The target is NAD(P)H-dependent oxidoreductase subunit E from Brevundimonas sp., possibly a single domain of it.

Target sequence: MGRKDRPIERPGVQADPIYAAAVDRLKATLGIDRGMLLPWLHAVQAEFGYIDDRIVPVVADALNLSRADVHGVVTFYHDFRRQPA

Starting nanobody, numbered sequentially along the chain: QVQLVESGGGLVQAGGSLRLSCAASERISSFSVMGWFRQAPGKEREFVAAILIKFGLTDYADSVKGRFTISRDNNKNTISLQMNSLKPEDTAVYYCAAKTDTERVRDPRYYRHWGQGTQVTVSS

Modelled complex:
């Protein structure tokens, strides 16, 4: 039986199993095509209520986009919240 | 020095269509966001539409959503605004604008580069 907590070896990403699990579900349901970024971000906001800065690197890695690209889309649309309500 | 030049304005009857164009003096990929604003006499300049140049993603003011379409053409260094189902309240000077970040895209105070404007007049 594996351990629940394991190190995450990505620059600037902290270990947080809830974000890793969410990204795994999004890979399965929406796929990893970079054209799916908007659906991914809407799904993240629907689940968590906002786009936490800590999920941005995980989303970027999953979709093969830069962190700046993902951040730019999040800030471009006024509908995305970057802080909890 | 960045220059933006609007064209395609004119007089049109209500219910009609116009297509505005904005030519940039440098590659539009050097900007993050380009957009359209408008100003009617005696009113403040207001947001119409914006496009995130890298991805082609768009944002619209509620008053124009469904009637106006912003688009880009990287090869021609232009953005365009297709305006359908025009109403007298769309009468204004239309301005092209550009900025190098993605923050506050609906706020004209956050755009550094501006065109001189093109008049659109919609008659009853």

All structures and binding effects here are predictions from computer models, not measurements.

## Step 1: F55W and D59I

In the binder's CDR2, F55 rests against target D69 and V73, and D59 against target F76. With both changed, the design ranks far worse and cannot be placed reliably on the target. The indole may be too bulky, or isoleucine may be a poor substitute for the small, charged D59. The starting sequence remains the working design.

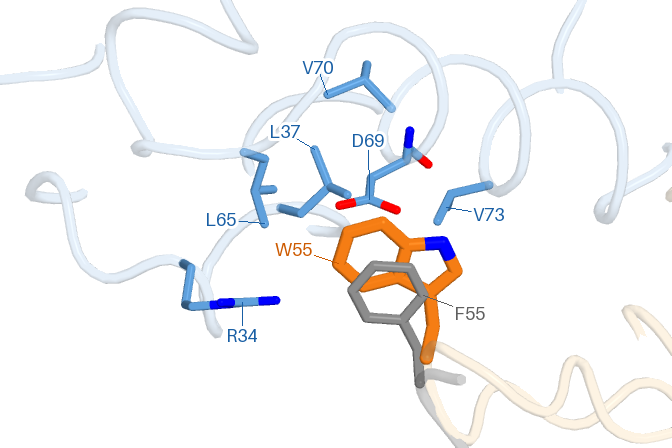
F55W laid onto the earlier pose near target D69 and V73, with the old side chain gray, the new one orange and target residues blue. Only one of the repeated predictions is pictured each time, with dashes for its possible hydrogen bonds; the text goes by what most predictions agree on, which may be fewer bonds.

## Step 2: L52F and K54E

Binder L52 contacts the target's helical V73 and F76, while K54 forms a salt bridge with target D69. The modelled interface deteriorates sharply, leaving no dependable pose. Glutamate would put like charges together, and phenylalanine may crowd the helix; either could be responsible.

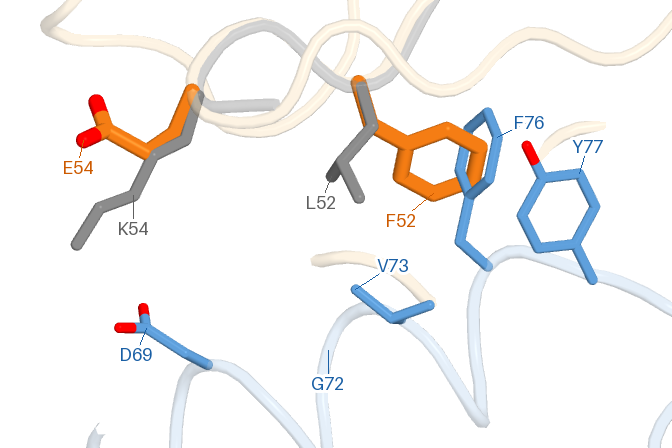
L52F and K54E laid onto the earlier pose beside target D69, V73 and F76.

## Step 3: K54L and F55L

Leucines replace two binder residues that meet target D69, one of which, F55, also reaches target V73. This design ranks worse. L54 only grazes D69, and L55 keeps D69 but loses V73. Binder T102 gains packing against target T75, which apparently cannot offset the lost salt bridge and hydrophobic contact.

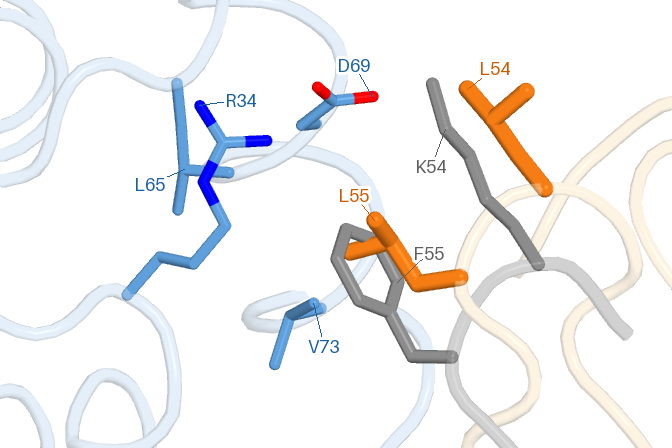
K54L and F55L with target L65, D69 and V73.

## Step 4: F55M and L57F

Binder F55 lies on target D69 and V73, and L57 on the hydrophobic patch of target L38, V73 and Y77. The modelled interface improves, and this becomes the working design. M55 keeps D69 and trades V73 for the target's loop residue L65, while F57 retains all of leucine's partners and adds target F76. A flexible chain and a broader ring plausibly cover this surface better, though their contributions cannot be separated.

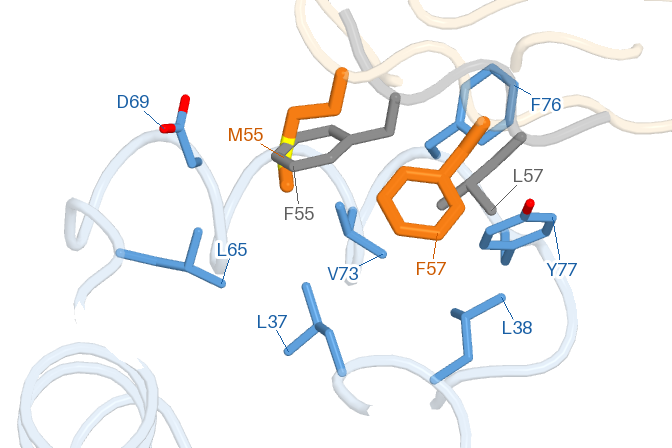
F55M and L57F with target L38, L65, D69, V73, F76 and Y77.

## Step 5: F57Y and R104N

Binder F57 sits against target L38, V73, F76 and Y77, whereas R104 in CDR3 only brushes target T75. The pair ranks better and is carried into the working design. Y57 has the same four partners, N104 makes no consistent contact, and binder T102 loses its packing on target F76, although their backbones share a hydrogen bond. The contacts do not explain the gain.

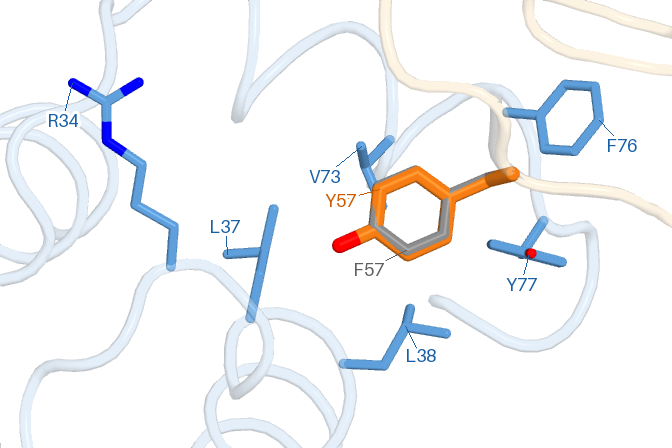
F57Y with target L38, V73, F76 and Y77.

## Step 6: L52G and Y57F

This step strips the side chain from binder L52, which touches target V73 and F76, and the hydroxyl from Y57 on the adjoining patch. The result ranks far worse, with no trustworthy pose. Since F57 was tolerated in step 4, a cavity left by glycine is the likelier cause.

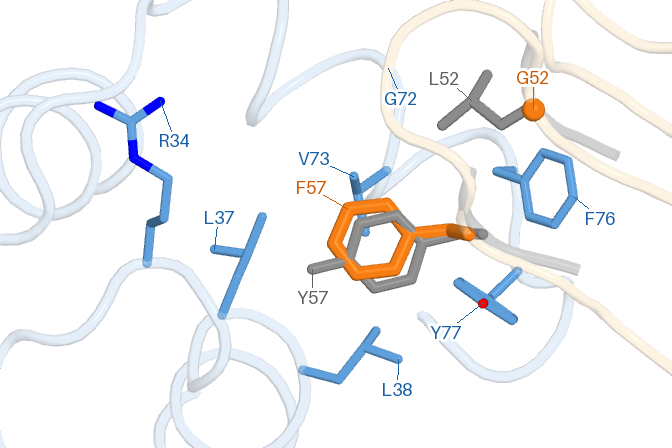
L52G and Y57F with target L38, V73, F76 and Y77.

## Step 7: T102W and E103Q

In CDR3, binder T102 lies against target G72 and hydrogen bonds to target T75 and, backbone to backbone, F76. Binder E103 contacts T75 and forms a salt bridge with target R82. The modelled interface deteriorates badly. W102 touches target H71 and G72 but makes neither hydrogen bond, and neutral Q103 loses R82 and hardly meets T75. Extra bulk seems a poor exchange for these polar links.

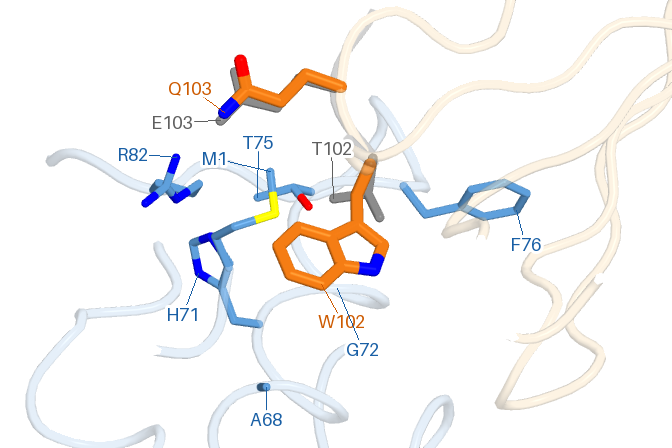
T102W and E103Q with target H71, G72, T75, F76 and R82.

## Step 8: I51N and K54L

Binder I51 has only a glancing contact with target F76, and K54 pairs with target D69. The variant ranks far worse and has no reliable placement. Leucine removes the charge pair, as in step 3, and asparagine may additionally unsettle the base of CDR2, where isoleucine usually faces the nanobody core.

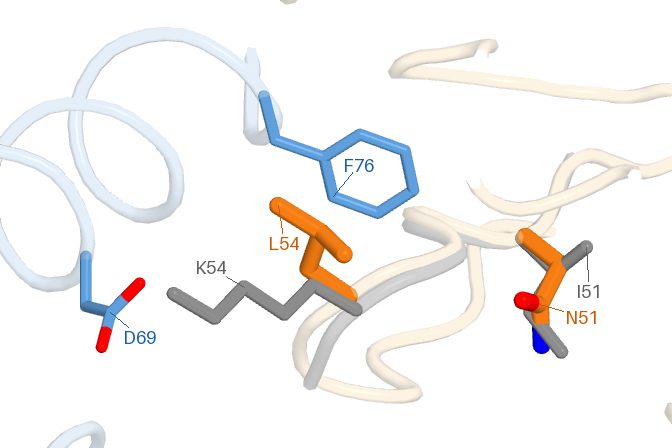
I51N and K54L laid onto the earlier pose near target D69 and F76.

## Step 9: T102L and E103Q

The changes fall on binder T102, hydrogen bonded to target T75 and F76, and E103, paired with target R82. A large deterioration of the modelled interface follows. L102 packs against target G72 and T75, and Q103 against T75, but the hydrogen bonds and salt bridge are gone. Packing alone appears insufficient here.

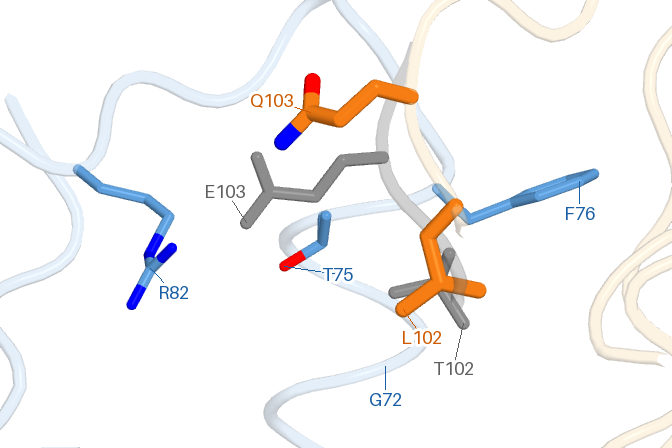
T102L and E103Q with target G72, T75, F76 and R82.

## Step 10: L52F and K54H

Rings replace binder L52, on target V73 and F76, and K54, the partner of target D69. The design ranks far worse, without a credible pose. Histidine is shorter than lysine and mostly neutral, so it probably cannot sustain the salt bridge, while F52 may again be too large.

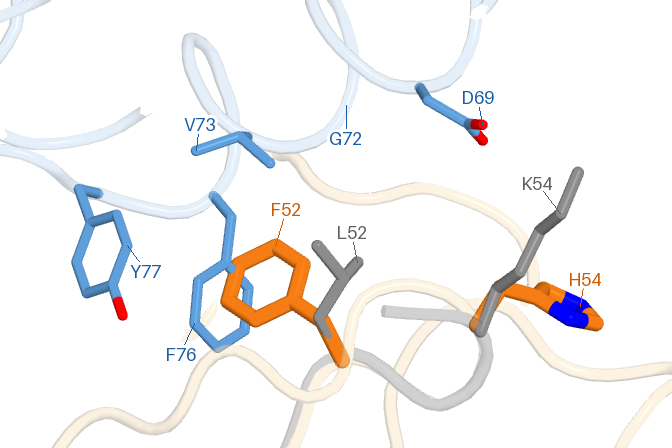
L52F and K54H laid onto the earlier pose beside target D69, V73 and F76.

## Step 11: T58W and E103Q

Binder T58 hydrogen bonds through its backbone to target Y77, and E103 contacts target T75 and R82. The modelled interface deteriorates greatly. W58 preserves the backbone bond and Q103 still lies on T75, so the one evident loss is the R82 salt bridge. That points to the charge at 103, although tryptophan could carry its own cost.

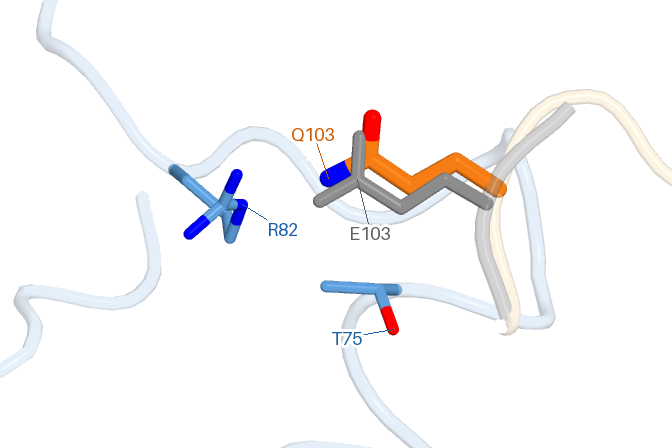
E103Q with target T75 and R82.

## Step 12: A50G and Y57L

Binder A50 touches target F76, and Y57 spans target L38, V73, F76 and Y77. This combination ranks worse. G50 scarcely reaches F76, and L57 holds only V73 and Y77. Both smaller residues withdraw from F76, probably leaving its ring less well covered.

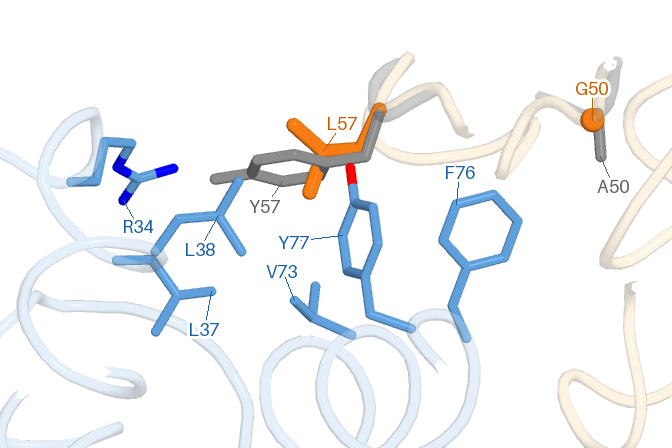
A50G and Y57L with target L38, V73, F76 and Y77.

## Step 13: Y57P and D59E

Binder Y57 covers the hydrophobic patch, and nearby D59 rests on target F76. Together the changes rank far worse. E59 keeps F76, reaches target Y77 and H78, and hydrogen bonds to H78, including its backbone. P57, however, keeps only F76 and Y77. Losing target L38 and V73, perhaps with backbone strain from proline, seems to outweigh the new bonds.

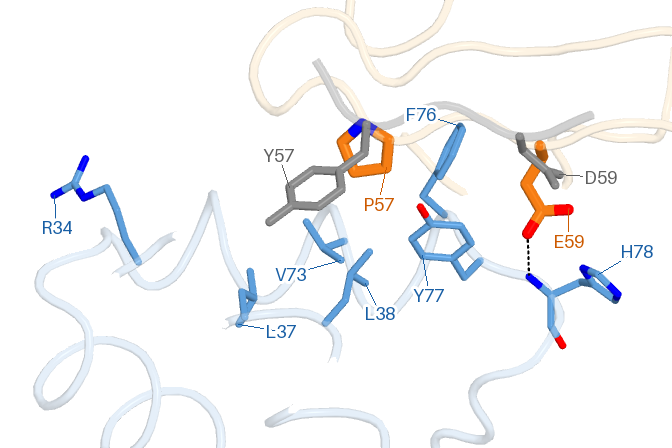
Y57P and D59E with target L38, V73, F76, Y77 and H78.

## Step 14: L52D and V105P

Binder L52 contacts target V73 and F76, and V105 meets F76 from CDR3. The modelled interface deteriorates severely. Both new residues still touch F76, and binder T102 gains a hydrogen bond to the backbone of target G72, but D52 loses V73. A carboxylate on this nonpolar surface is probably costly, and proline may also constrain CDR3.

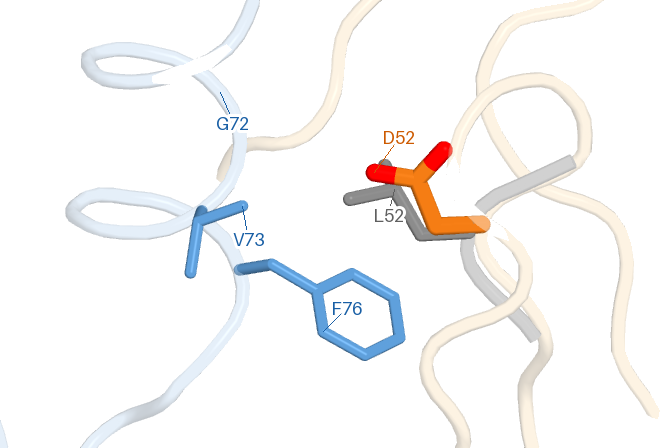
L52D with target G72, V73 and F76.

## Step 15: Y57F and T102Y

Binder Y57 lies on target L38, V73, F76 and Y77, while T102 touches target G72 and hydrogen bonds to T75 and F76. The new design ranks far worse. F57 exchanges F76 for target L37, and Y102 packs on G72 and T75 with neither hydrogen bond. As in steps 7 and 9, a larger residue at 102 appears unable to reproduce threonine's close polar fit.

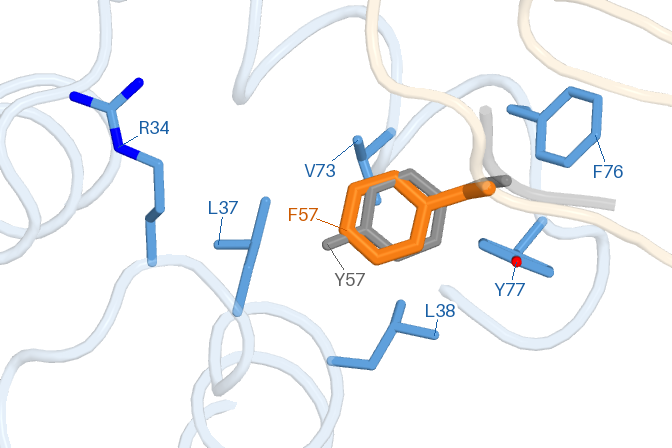
Y57F with target L37, L38, V73, F76 and Y77.

## Step 16: L52F and E103D

Binder L52 sits on target V73 and F76, and E103 reaches target R82. Changing them yields a design that ranks far worse and lacks a dependable pose. Aspartate keeps the charge but may fall short of R82. Every L52F variant has lost its pose, however, so this says little about aspartate itself.

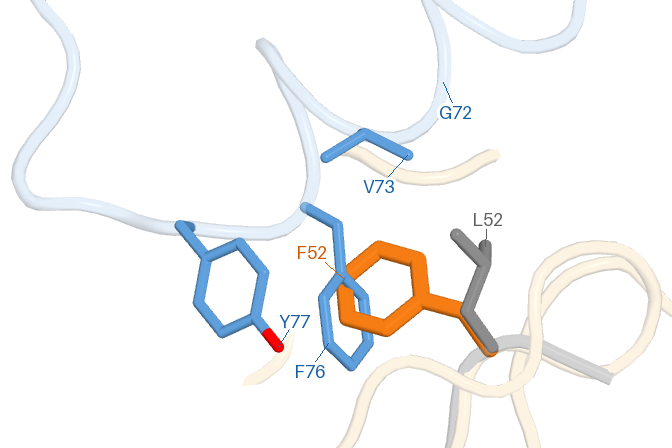
L52F laid onto the earlier pose beside target V73 and F76.

## Step 17: L52Y and V105I

Binder L52 and V105 both press on target F76, with L52 also touching V73. The modelled interface deteriorates drastically, and no convincing pose emerges. Isoleucine adds just one carbon, so crowding by the ring at 52 is the more likely explanation.

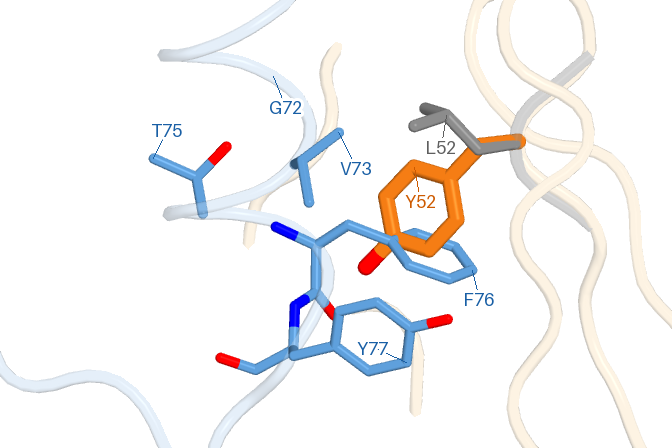
L52Y laid onto the earlier pose beside target V73 and F76.

## The resulting design

The best design is the one from step 5, carrying F55M, L57Y and R104N relative to the start. It ranks better than the starting nanobody, and its predicted interface is moderately confident.

Final sequence: QVQLVESGGGLVQAGGSLRLSCAASERISSFSVMGWFRQAPGKEREFVAAILIKMGYTDYADSVKGRFTISRDNNKNTISLQMNSLKPEDTAVYYCAAKTDTENVRDPRYYRHWGQGTQVTVSS

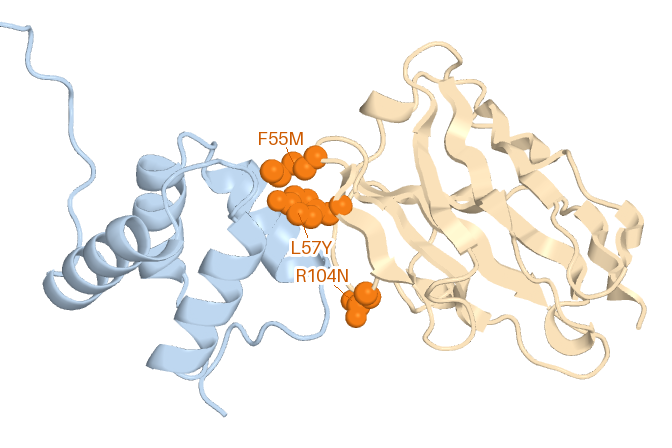
The final complex, with the target pale blue, the binder pale orange and side chains that differ from the start as orange spheres.

## What this target wants

The predictions favor close coverage of target F76, which is surrounded by binder V33, A50, L52, Y57, D59 and V105. Position 57 does best with an aromatic ring spanning target L38, V73, F76 and Y77. Position 52 appears to need a medium aliphatic side chain, since designs with aromatics, glycine or aspartate there all rank far worse. Methionine at 55 suits the edge at target L65 and D69, and arginine at 104 is dispensable.

Around this core, the models favor a long positive side chain at binder 54 for target D69, glutamate at 103 for target R82, and threonine at 102 for its hydrogen bonds to target T75 and F76. Binder T58 adds a backbone bond to target Y77, and R106 rests on target H78.

Every change came paired with another, so these preferences are inferences. On that basis, the predictions argue against neutralizing either salt bridge, enlarging 102, shrinking 50 or 57, or replacing L52, even when the change adds contacts elsewhere.